# Design review: a nanobody against a glycosyltransferase family 2 protein

The target is a glycosyltransferase family 2 protein from *Desulfovibrio piger*, possibly one domain of it.

Target sequence: MPAISVLLPVYNAAHFIEKAITSILTQTMKNFEFIIINDGSTDSSGEILQKFAHKDIRIRLVQRPNKGLISTLNEGIALARSPFIARMDADDIRTPQSAKMSI

Starting nanobody, numbered sequentially from its first residue: QVQLQESGGGLVQAGGSLRLSCAASGTTYSIDRMGWYRQAPGKEREFVATIYSDGVTNYADSVKGRFTISRDNAKNTVYLQMNSLKPEDTAVYYCAVLLDDPDYDQYWGQGTQVTVSS

In silico complex, binder last:
């Protein structure tokens, strides 16, 4: 079972998500699941997310029409298999410290 | 060292069915997740389906309703039942596993060819 469920909500974040996802996938703590929910993005976010999900079995990608951030977070919490959930926001990359996983 | 043995690929007419199998050996660790990915010529590898040790599943939209993933935990074997096959399903299909070892290592099979003729 994963020690941590990392939750990443995505909406129109194409410029930020590659670095955010790469930082999580390359961290030294490897025992996690990565729940990424694309909340109906209209930019290239979905294509970028698919490329990562195709390469790493830890990623669980959900893509569906927009329902808003709160609904997206609640959906991710319901999918989480770990009692420990770390939220990550794609736009937190704009400040390097905020790109780190919150535990 | 973990070894993955895929089988069940082949040539089939559109609308037909195939069942892929992948047996994992060479480990005493539990297998957390098992999955299937595919790569068509000239395309990037794409996700098809995954299954957790407790039976929870996840599917790519392109295969929902046509493909069913299952696993036998006693045999460390994952299956992919592929129904209503289309020429677009033509690809090399790869098995993948995530171990519950200290490093959470991922292993990928060598692939089995599935060809769907129109």
């Amino acid at each position: 079972m994963p020690a941590i469920s990392v939750l990443l909500p995505v909406y129109n974040a194409a410029h930020f998500i590659e670095k955010a996802i790469t930082s999580i996938l390359t961290q030294t703590m490897k025992n996690f699941e990565f729940i990424i929910i694309n909340d109906g993005s209209t930019d290239s976010s979905g294509e970028i997310l698919q490329k990562f999900a195709h390469k790493d079995i830890r990623i669980r990608l959900v893509q569906r029409p927009n329902k808003g951030l709160i609904s997206t977070l609640n959906e991710g919490i319901a999918l989480a298999r770990s009692p420990f959930i770390a939220r990550m926001d794609a736009d937190d990359i704009r400040t390097p410290q905020s790109a780190k996983m919150s535990i | 060292q973990v070894q993955l043995q895929e089988s069940g690929g082949g040539l089939v007419q559109a609308g037909g069915s195939l069942r892929l199998s992948c047996a994992a050996s060479g480990t005493t660790y539990s297998i957390d997740r098992m999955g299937w990915y595919r790569q068509a010529p000239g395309k990037e590898r794409e996700f098809v389906a995954t299954i957790y040790s407790d039976g929870v599943t996840n599917y790519a939209d392109s295969v929902k309703g046509r493909f069913t993933i299952s696993r036998d935990n006693a045999k460390n074997t994952v299956y992919l039942q592929m129904n209503s096959l289309k020429p677009e399903d033509t690809a090399v299909y790869y098995c993948a596993v995530l171990l519950d070892d200290p490093d959470y290592d991922q292993y990928w099979g060598q692939g089995t060819q599935v060809t769907v003729s129109s």

Both the structures and the binding effects described here were computed from models, and none has been tested at the bench.

## 1. Val56Thr and Tyr104Ser

The first mutant carried two changes. Val56, in CDR2, only grazed the target's Arg60 and Arg81. Tyr104, in CDR3, lay against the target's Lys30 and Asn31 and hydrogen-bonded to Asn31.

The pair is predicted to strengthen binding, and this mutant became the parent. Thr56 still brushed Arg60, while Ser104 kept only light contact with Lys30. Elsewhere, the binder's Asp32 formed a salt bridge with the target's Arg81. That charge pairing may have outweighed the lost tyrosine contacts, but the two changes were not separated.

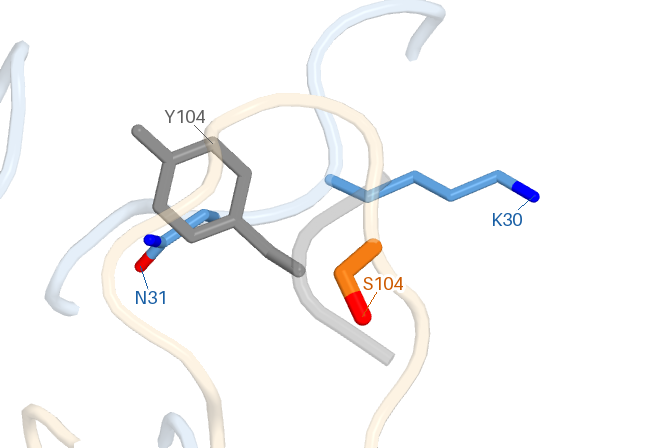
Close-up of Tyr104Ser with the target's Lys30 and Asn31; the old side chain is gray, the new one orange and the target's residues blue. Dashes in these pictures mark polar contacts in a single prediction; some don't hold up in repeat predictions, and the text doesn't count them.

## 2. Asp54Trp

Asp54 sits in CDR2, where it made slight contact with the target's Arg81. The change replaced a small acid with a large aromatic.

The modelled interaction got weaker, so the parent stayed. Trp54 lay against Arg81, and the binder's Tyr52 gained a hydrogen bond to the target's Glu33. Those contacts do not explain the loss; one possibility is that giving up a negative charge beside an arginine cost more than the new surface returned.

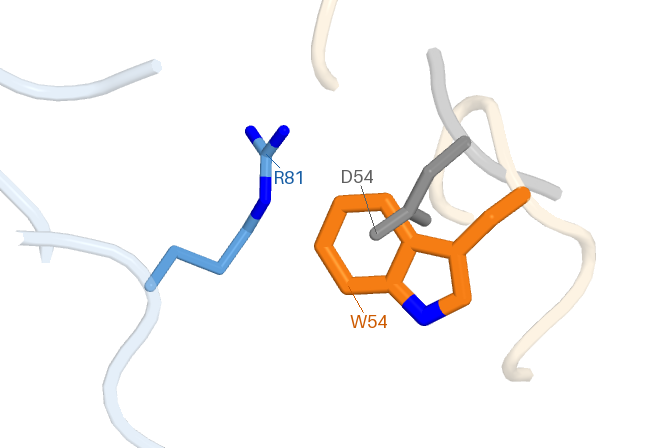
Close-up of Asp54Trp with the target's Arg81.

## 3. Leu98Ala

Leu98, in CDR3, touched the target's Asn31, Ile57 and Arg58 lightly. Alanine keeps the nonpolar character but removes most of the side chain.

Predicted binding was much weaker, and the parent was retained. The model did not settle on a dependable placement for this mutant, so its new contacts cannot be read. Lost nonpolar bulk near Ile57 is a plausible cause in this parent.

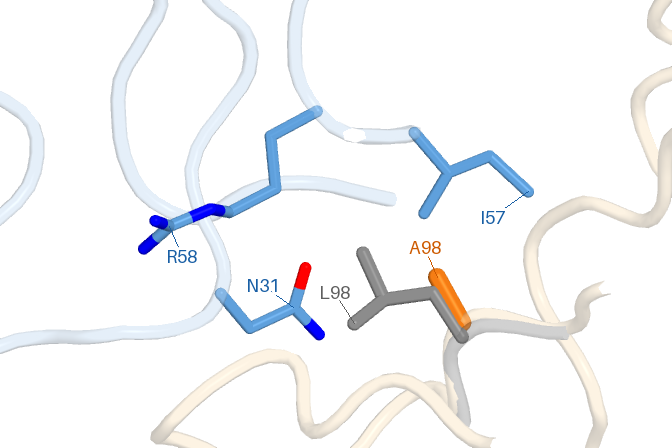
Close-up of Leu98Ala, laid onto the earlier design's pose, with the target's Asn31, Ile57 and Arg58.

## 4. Asp100Ile

Asp100, also in CDR3, used its side chain to hydrogen-bond to the backbone of the target's Met1. Isoleucine is nonpolar and cannot make such a bond.

By the score the mutant was inferior, and the parent did not change. Ile100 only skimmed Met1, and the neighboring Asp101 lost its backbone hydrogen bond to the target's Asn31. Leu98 did move against Ile57, but this apparently did not make up for the missing polar contacts.

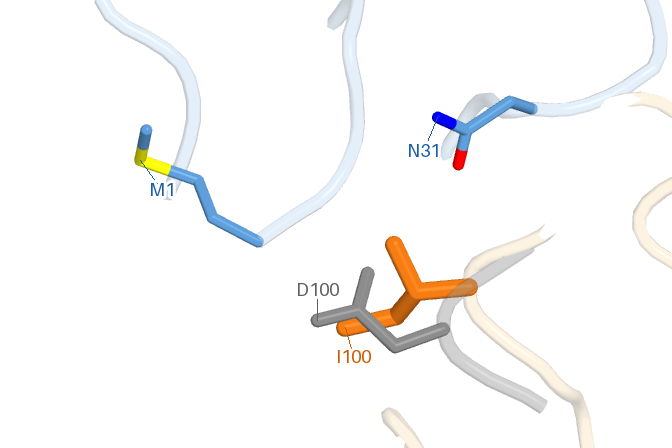
Close-up of Asp100Ile with the target's Met1 and Asn31.

## 5. Asp32Glu and Gly35His

Both changes fell in CDR1. Asp32 held the salt bridge with the target's Arg81, and Gly35 made faint contact with Ile57. Glutamate keeps the charge on a longer side chain; histidine puts a ring where there was none.

The double mutant is predicted to weaken binding greatly, leaving the parent in place. No reliable pose emerged, so the contacts cannot explain the result. Added bulk at position 35 may have contributed, but neither change was tested alone here.

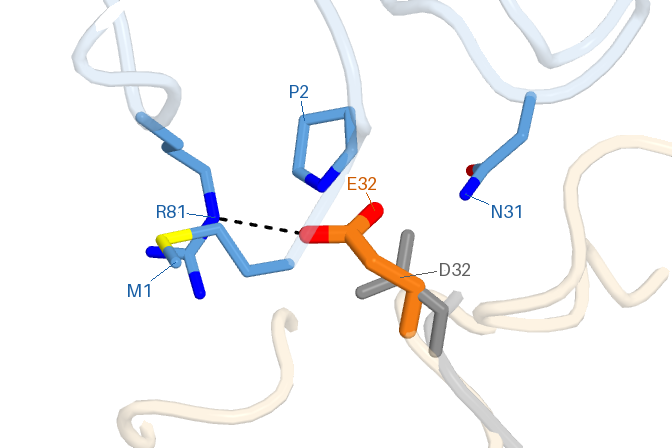
Close-up of Asp32Glu with the target's Met1, Pro2, Asn31 and Arg81.

## 6. Arg33Val

Arg33, in CDR1, hydrogen-bonded to the target's Asn31 and to the backbone of its Phe32, and rested against Ile57. It also sat near Arg81, another positive charge. Valine gives up the hydrogen bonds and the charge together.

Predicted binding was stronger, and this mutant became the new parent. Val33 stayed against Ile57, Leu98 joined it there, and the binder's Asn58 gained a hydrogen bond to the target's Arg60. Relief from the repulsion between two arginines probably helped.

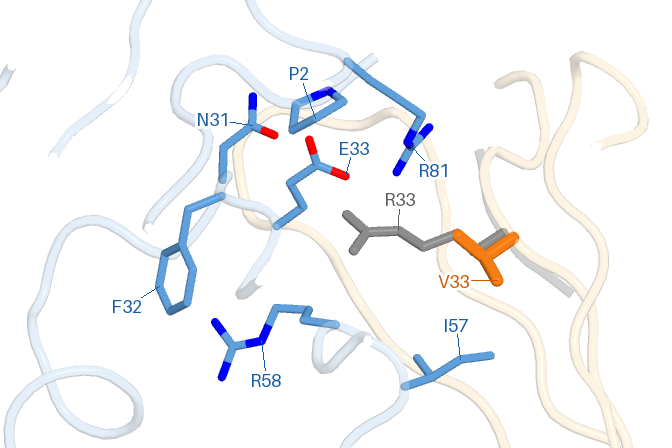
Close-up of Arg33Val with the target's Pro2, Asn31, Phe32, Glu33, Ile57, Arg58 and Arg81.

## 7. Gln106His

Gln106, in CDR3, hydrogen-bonded to the target's Asp56 and to the backbone of Ile57, and also lay against Ile57. The change swapped its amide for a ring.

The mutant came out inferior by the score, so the parent carried on. His106 kept its contact with Ile57 but neither hydrogen bond. Asn58 also lost its contacts with Arg60, and Ser104 its hydrogen bond to Asn31. The lost polar contacts are the likeliest reason.

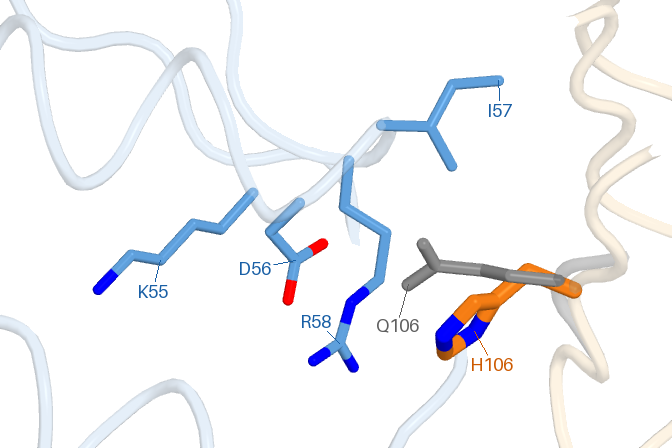
Close-up of Gln106His with the target's Lys55, Asp56, Ile57 and Arg58.

## 8. Val33Met

Val33 rested against the target's Ile57. Methionine is also nonpolar, but longer and more flexible.

The modelled interaction weakened, and the parent kept its place. Met33 still met Ile57, and the binder's Tyr37 and Ala96 now did too. In exchange, Thr50 lost its contact with Ile57, and Asn58 its hydrogen bond to Arg60. The longer side chain may have disturbed its neighbors.

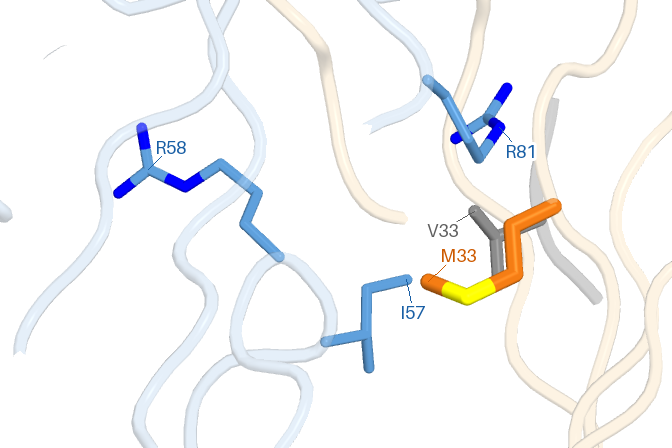
Close-up of Val33Met with the target's Ile57, Arg58 and Arg81.

## 9. Asp32Arg and Leu98Ile

Asp32 formed the salt bridge with the target's Arg81, while Leu98 lay against Ile57 and Arg58. One change reversed a charge; the other only reshaped a nonpolar side chain.

Together they are predicted to weaken binding severely, and the parent was kept. Ile98 held the same two contacts. Arg32 moved to Pro2, Asn31 and the backbone of Phe32, and the binder's Asp54 took up a salt bridge with Arg81. Losing the acid at position 32 is the likelier cause, though the pair leaves this open.

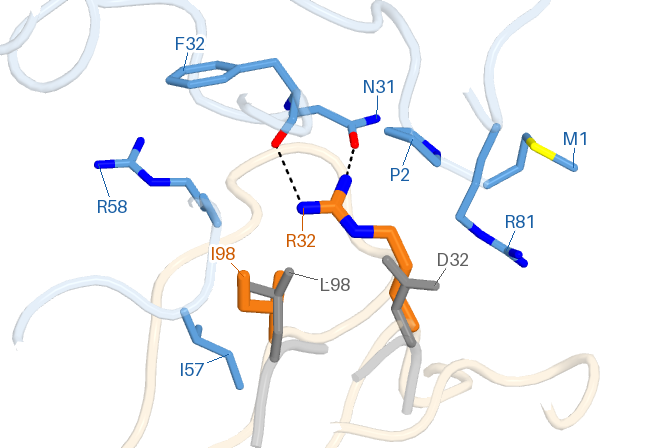
Close-up of Asp32Arg and Leu98Ile with the target's Met1, Pro2, Asn31, Phe32, Ile57, Arg58 and Arg81.

## 10. Asp32Glu and Tyr52Arg

Asp32 again began in its salt bridge with Arg81. Tyr52, in CDR2, lay against the target's Arg60 and Arg81. The mutant lengthened the acid and replaced the aromatic ring with a positive charge.

Predicted binding was far weaker; the parent remained. Glu32 kept the salt bridge and added contacts with Met1, whereas Arg52 sat near two target arginines. Charge repulsion there probably hurt, although glutamate's share is unknown.

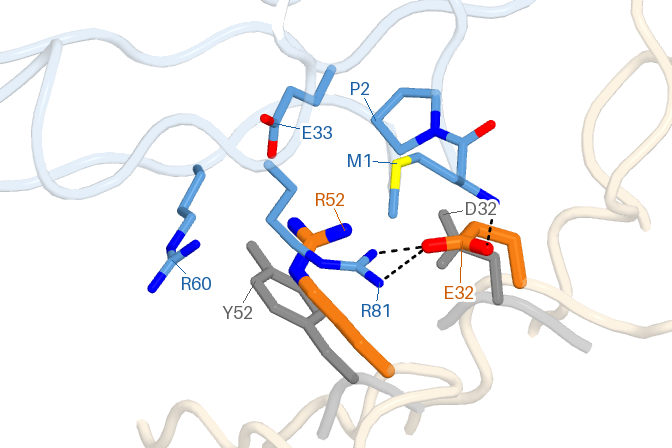
Close-up of Tyr52Arg and Asp32Glu with the target's Met1, Pro2, Glu33, Arg60 and Arg81.

## 11. Tyr52Trp and Gln106Tyr

This mutant altered CDR2 and CDR3 at once. Tyr52 lay against Arg60 and Arg81; Gln106 hydrogen-bonded to Asp56 and the backbone of Ile57. Both replacements were large aromatics.

The pair was much inferior by the score, and the parent went forward unchanged. With no trustworthy pose, new contacts cannot be described. Loss of the glutamine's amide is one possible reason, but the two effects cannot be told apart.

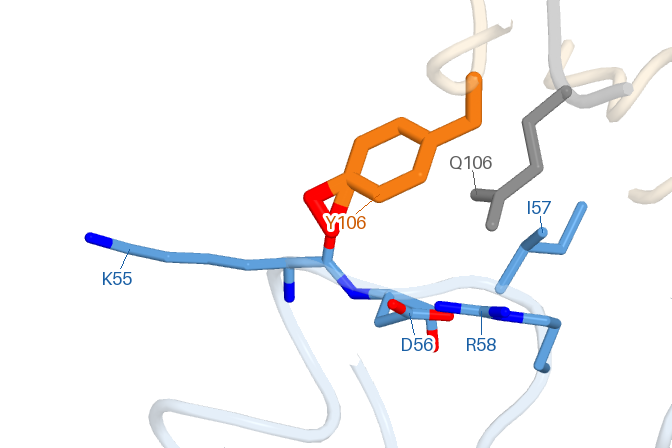
Close-up of Gln106Tyr with the target's Lys55, Asp56, Ile57 and Arg58.

## 12. Ser53Asp and Val97Trp

Ser53, in CDR2, touched the target's Met1 slightly, and Val97, in CDR3, did the same with Ile57. The changes brought in an acid and a large aromatic.

The mutant is predicted to weaken binding, so the parent held. Asp53 actually gained a hydrogen bond to Met1's backbone and a salt bridge with Arg81, while Trp97 made no more contact than valine had. Asn58 lost its contacts with Arg60. The new contacts do not account for the outcome.

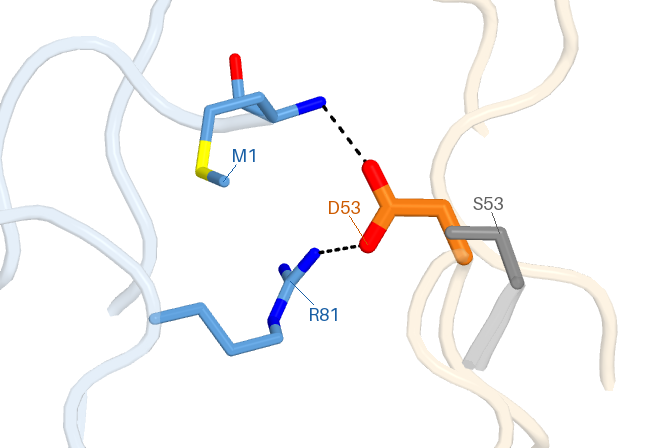
Close-up of Ser53Asp with the target's Met1 and Arg81.

## 13. Gly35Phe

Gly35, in CDR1, had only marginal contact with the target's Ile57. Phenylalanine added a large nonpolar ring.

The modelled interaction became much weaker, and the parent stood. Phe35 did reach Ile57, as did Tyr37 and Ala96, but Val33 and Thr50 lost their contacts with it. The ring probably displaced neighbors that had shared the same target residue.

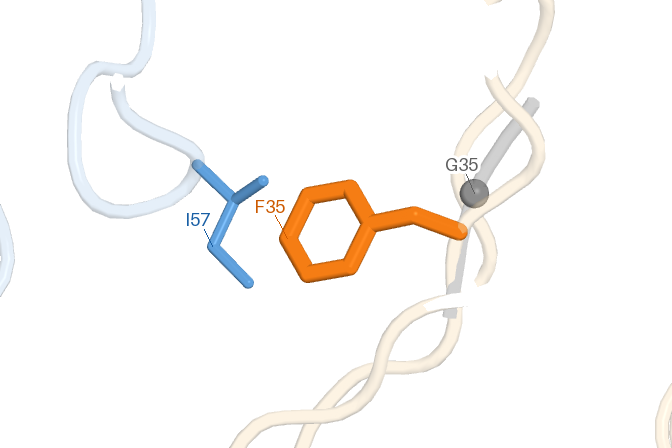
Close-up of Gly35Phe with the target's Ile57.

## 14. Ser53Trp and Leu98Val

Ser53 lightly touched the target's Met1, and Leu98 lay against Ile57 and Arg58. The mutant enlarged the first side chain and trimmed the second.

Predicted binding was weaker, with no change of parent. Trp53 found no lasting contact, and Val98 only grazed its former partners. Ser104 also lost its hydrogen bonds to Asn31 and the backbone of Lys30. Reduced contact may explain the result, but blame cannot be assigned to either change.

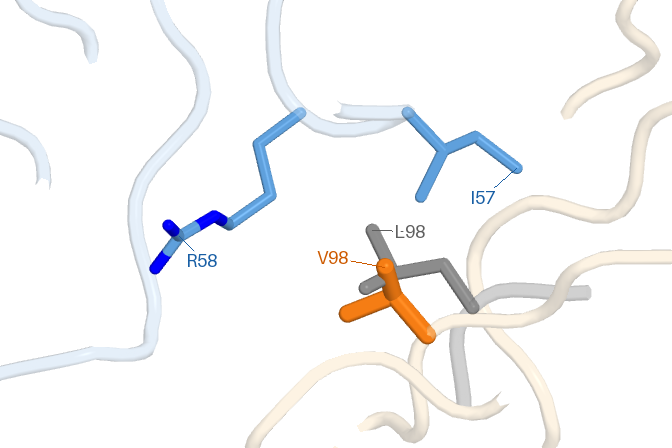
Close-up of Leu98Val with the target's Ile57 and Arg58.

## 15. Gln106Leu

Gln106 still made its hydrogen bonds to Asp56 and the backbone of Ile57. Leucine is similar in size but has no polar group.

The mutant is predicted to weaken binding, and the parent was left as it was. Leu106 made only slight contact with Ile57, even as Tyr37 and Phe47 gained contacts with Ile57 and His54. The missing amide is the probable reason.

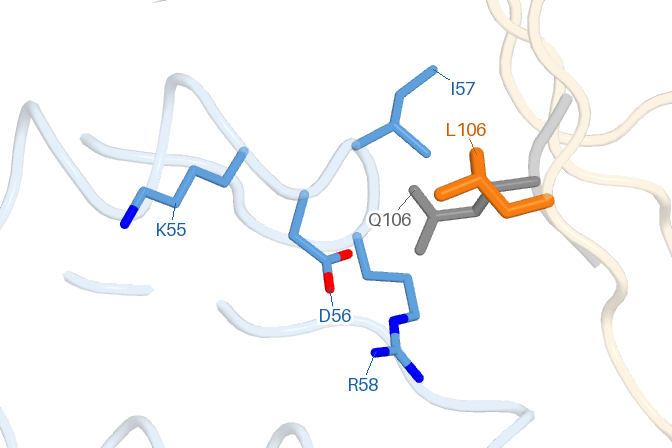
Close-up of Gln106Leu with the target's Lys55, Asp56, Ile57 and Arg58.

## 16. Tyr52Lys and Ser104Gly

Tyr52 lay against the target's Arg60 and Arg81. Ser104 hydrogen-bonded to Asn31 and to the backbone of Lys30. The changes introduced a positive charge and removed a hydroxyl.

By the score this mutant was far inferior, and the parent persisted. Lys52 sat near both arginines, and Gly104 merely brushed Lys30 and Asn31. Repulsion and lost hydrogen bonds may both have contributed.

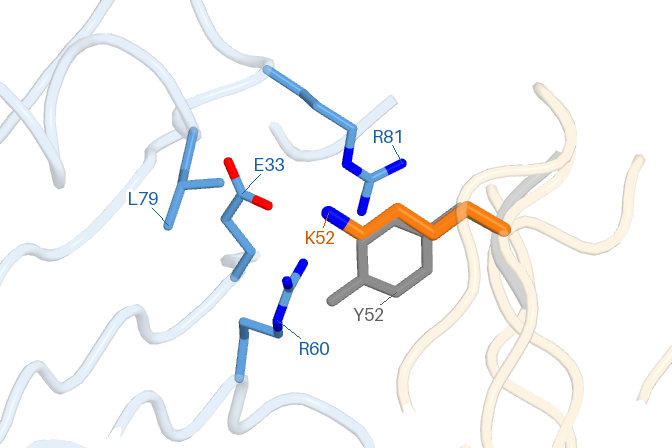
Close-up of Tyr52Lys with the target's Glu33, Arg60, Leu79 and Arg81.

## 17. Tyr29Phe and Leu98Ala

Tyr29, in CDR1, had no steady contact with the target. Leu98 lay against Ile57 and Arg58. The mutant removed a hydroxyl from one and most of the side chain from the other.

Predicted binding was much stronger, and this mutant became the parent. Phe29 still made no steady contact, and Ala98 only skimmed Ile57 and Arg58. Tyr37 and Ala96 now met Ile57, and Pro102 formed a backbone-to-backbone hydrogen bond with Lys30. Hydrogen bonds from Ser104, and from Gln106 to Asp56, were lost. The smaller residue may have let neighbors settle on Ile57, but the contacts do not explain so large a gain, and neither change was isolated.

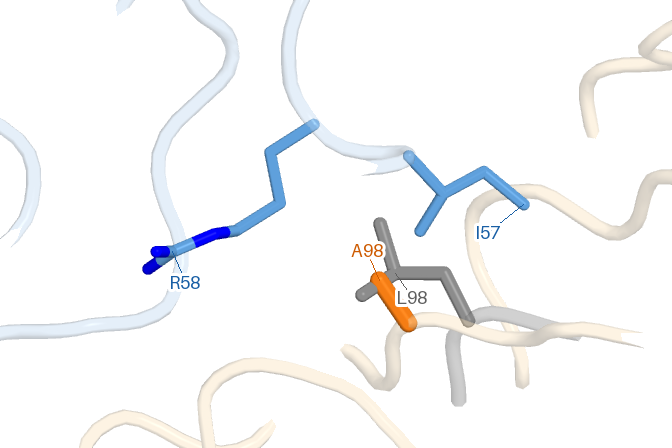
Close-up of Leu98Ala with the target's Ile57 and Arg58.

## The best design

The mutant from trial 17 was the best overall, with predicted binding much stronger than the starting design's. It carries Tyr29Phe, Arg33Val, Val56Thr, Leu98Ala and Tyr104Ser.

Final sequence: QVQLQESGGGLVQAGGSLRLSCAASGTTFSIDVMGWYRQAPGKEREFVATIYSDGTTNYADSVKGRFTISRDNAKNTVYLQMNSLKPEDTAVYYCAVALDDPDSDQYWGQGTQVTVSS

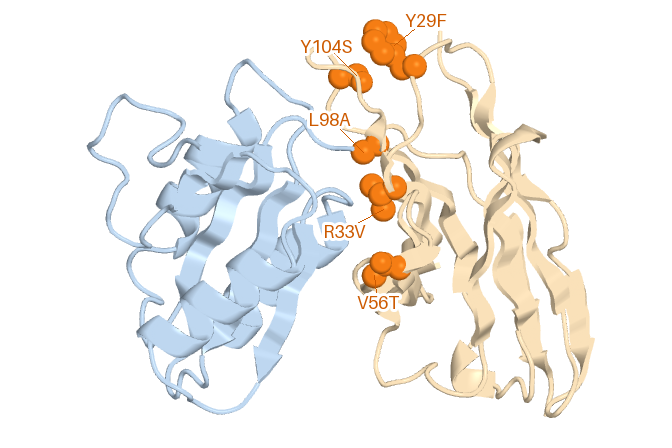
The whole final complex, with the target in pale blue, the binder in pale orange and the side chains that differ from the start as orange spheres.

## What this target wants from a binder

The predictions favor a compact, mostly nonpolar cluster around the target's Ile57, built from Val33, Tyr37, Thr50 and Ala96. Position 33 favored valine over both arginine and methionine. Position 35 favored glycine: phenylalanine alone was much worse, and histidine failed in a pair.

Near the target's Arg60 and Arg81, the predictions favor acids and an aromatic over positive charge. Asp32 pairs with Arg81, and every mutant that changed it lost ground, though always alongside another change. Tyr52 outperformed arginine, lysine and tryptophan, again only in paired tests. Asp54 was favored over tryptophan.

Polar side chains matter at the edges. Asp100 reaches the backbone of Met1, and isoleucine there was worse. Gln106 was favored over histidine and leucine in single changes; its hydrogen bond to the backbone of Ile57 survives in the final model.

Position 98 depends on its surroundings. Alanine was much worse in an early parent, yet part of the largest gain once Val33 was present and Tyr29Phe came with it. A result there should be rechecked whenever nearby residues change.

The predictions advise against bulk at position 35, positive charge at position 52 and loss of the polar groups at positions 100 and 106. They also show that an added contact, as with Trp54 or Asp53, does not guarantee stronger predicted binding.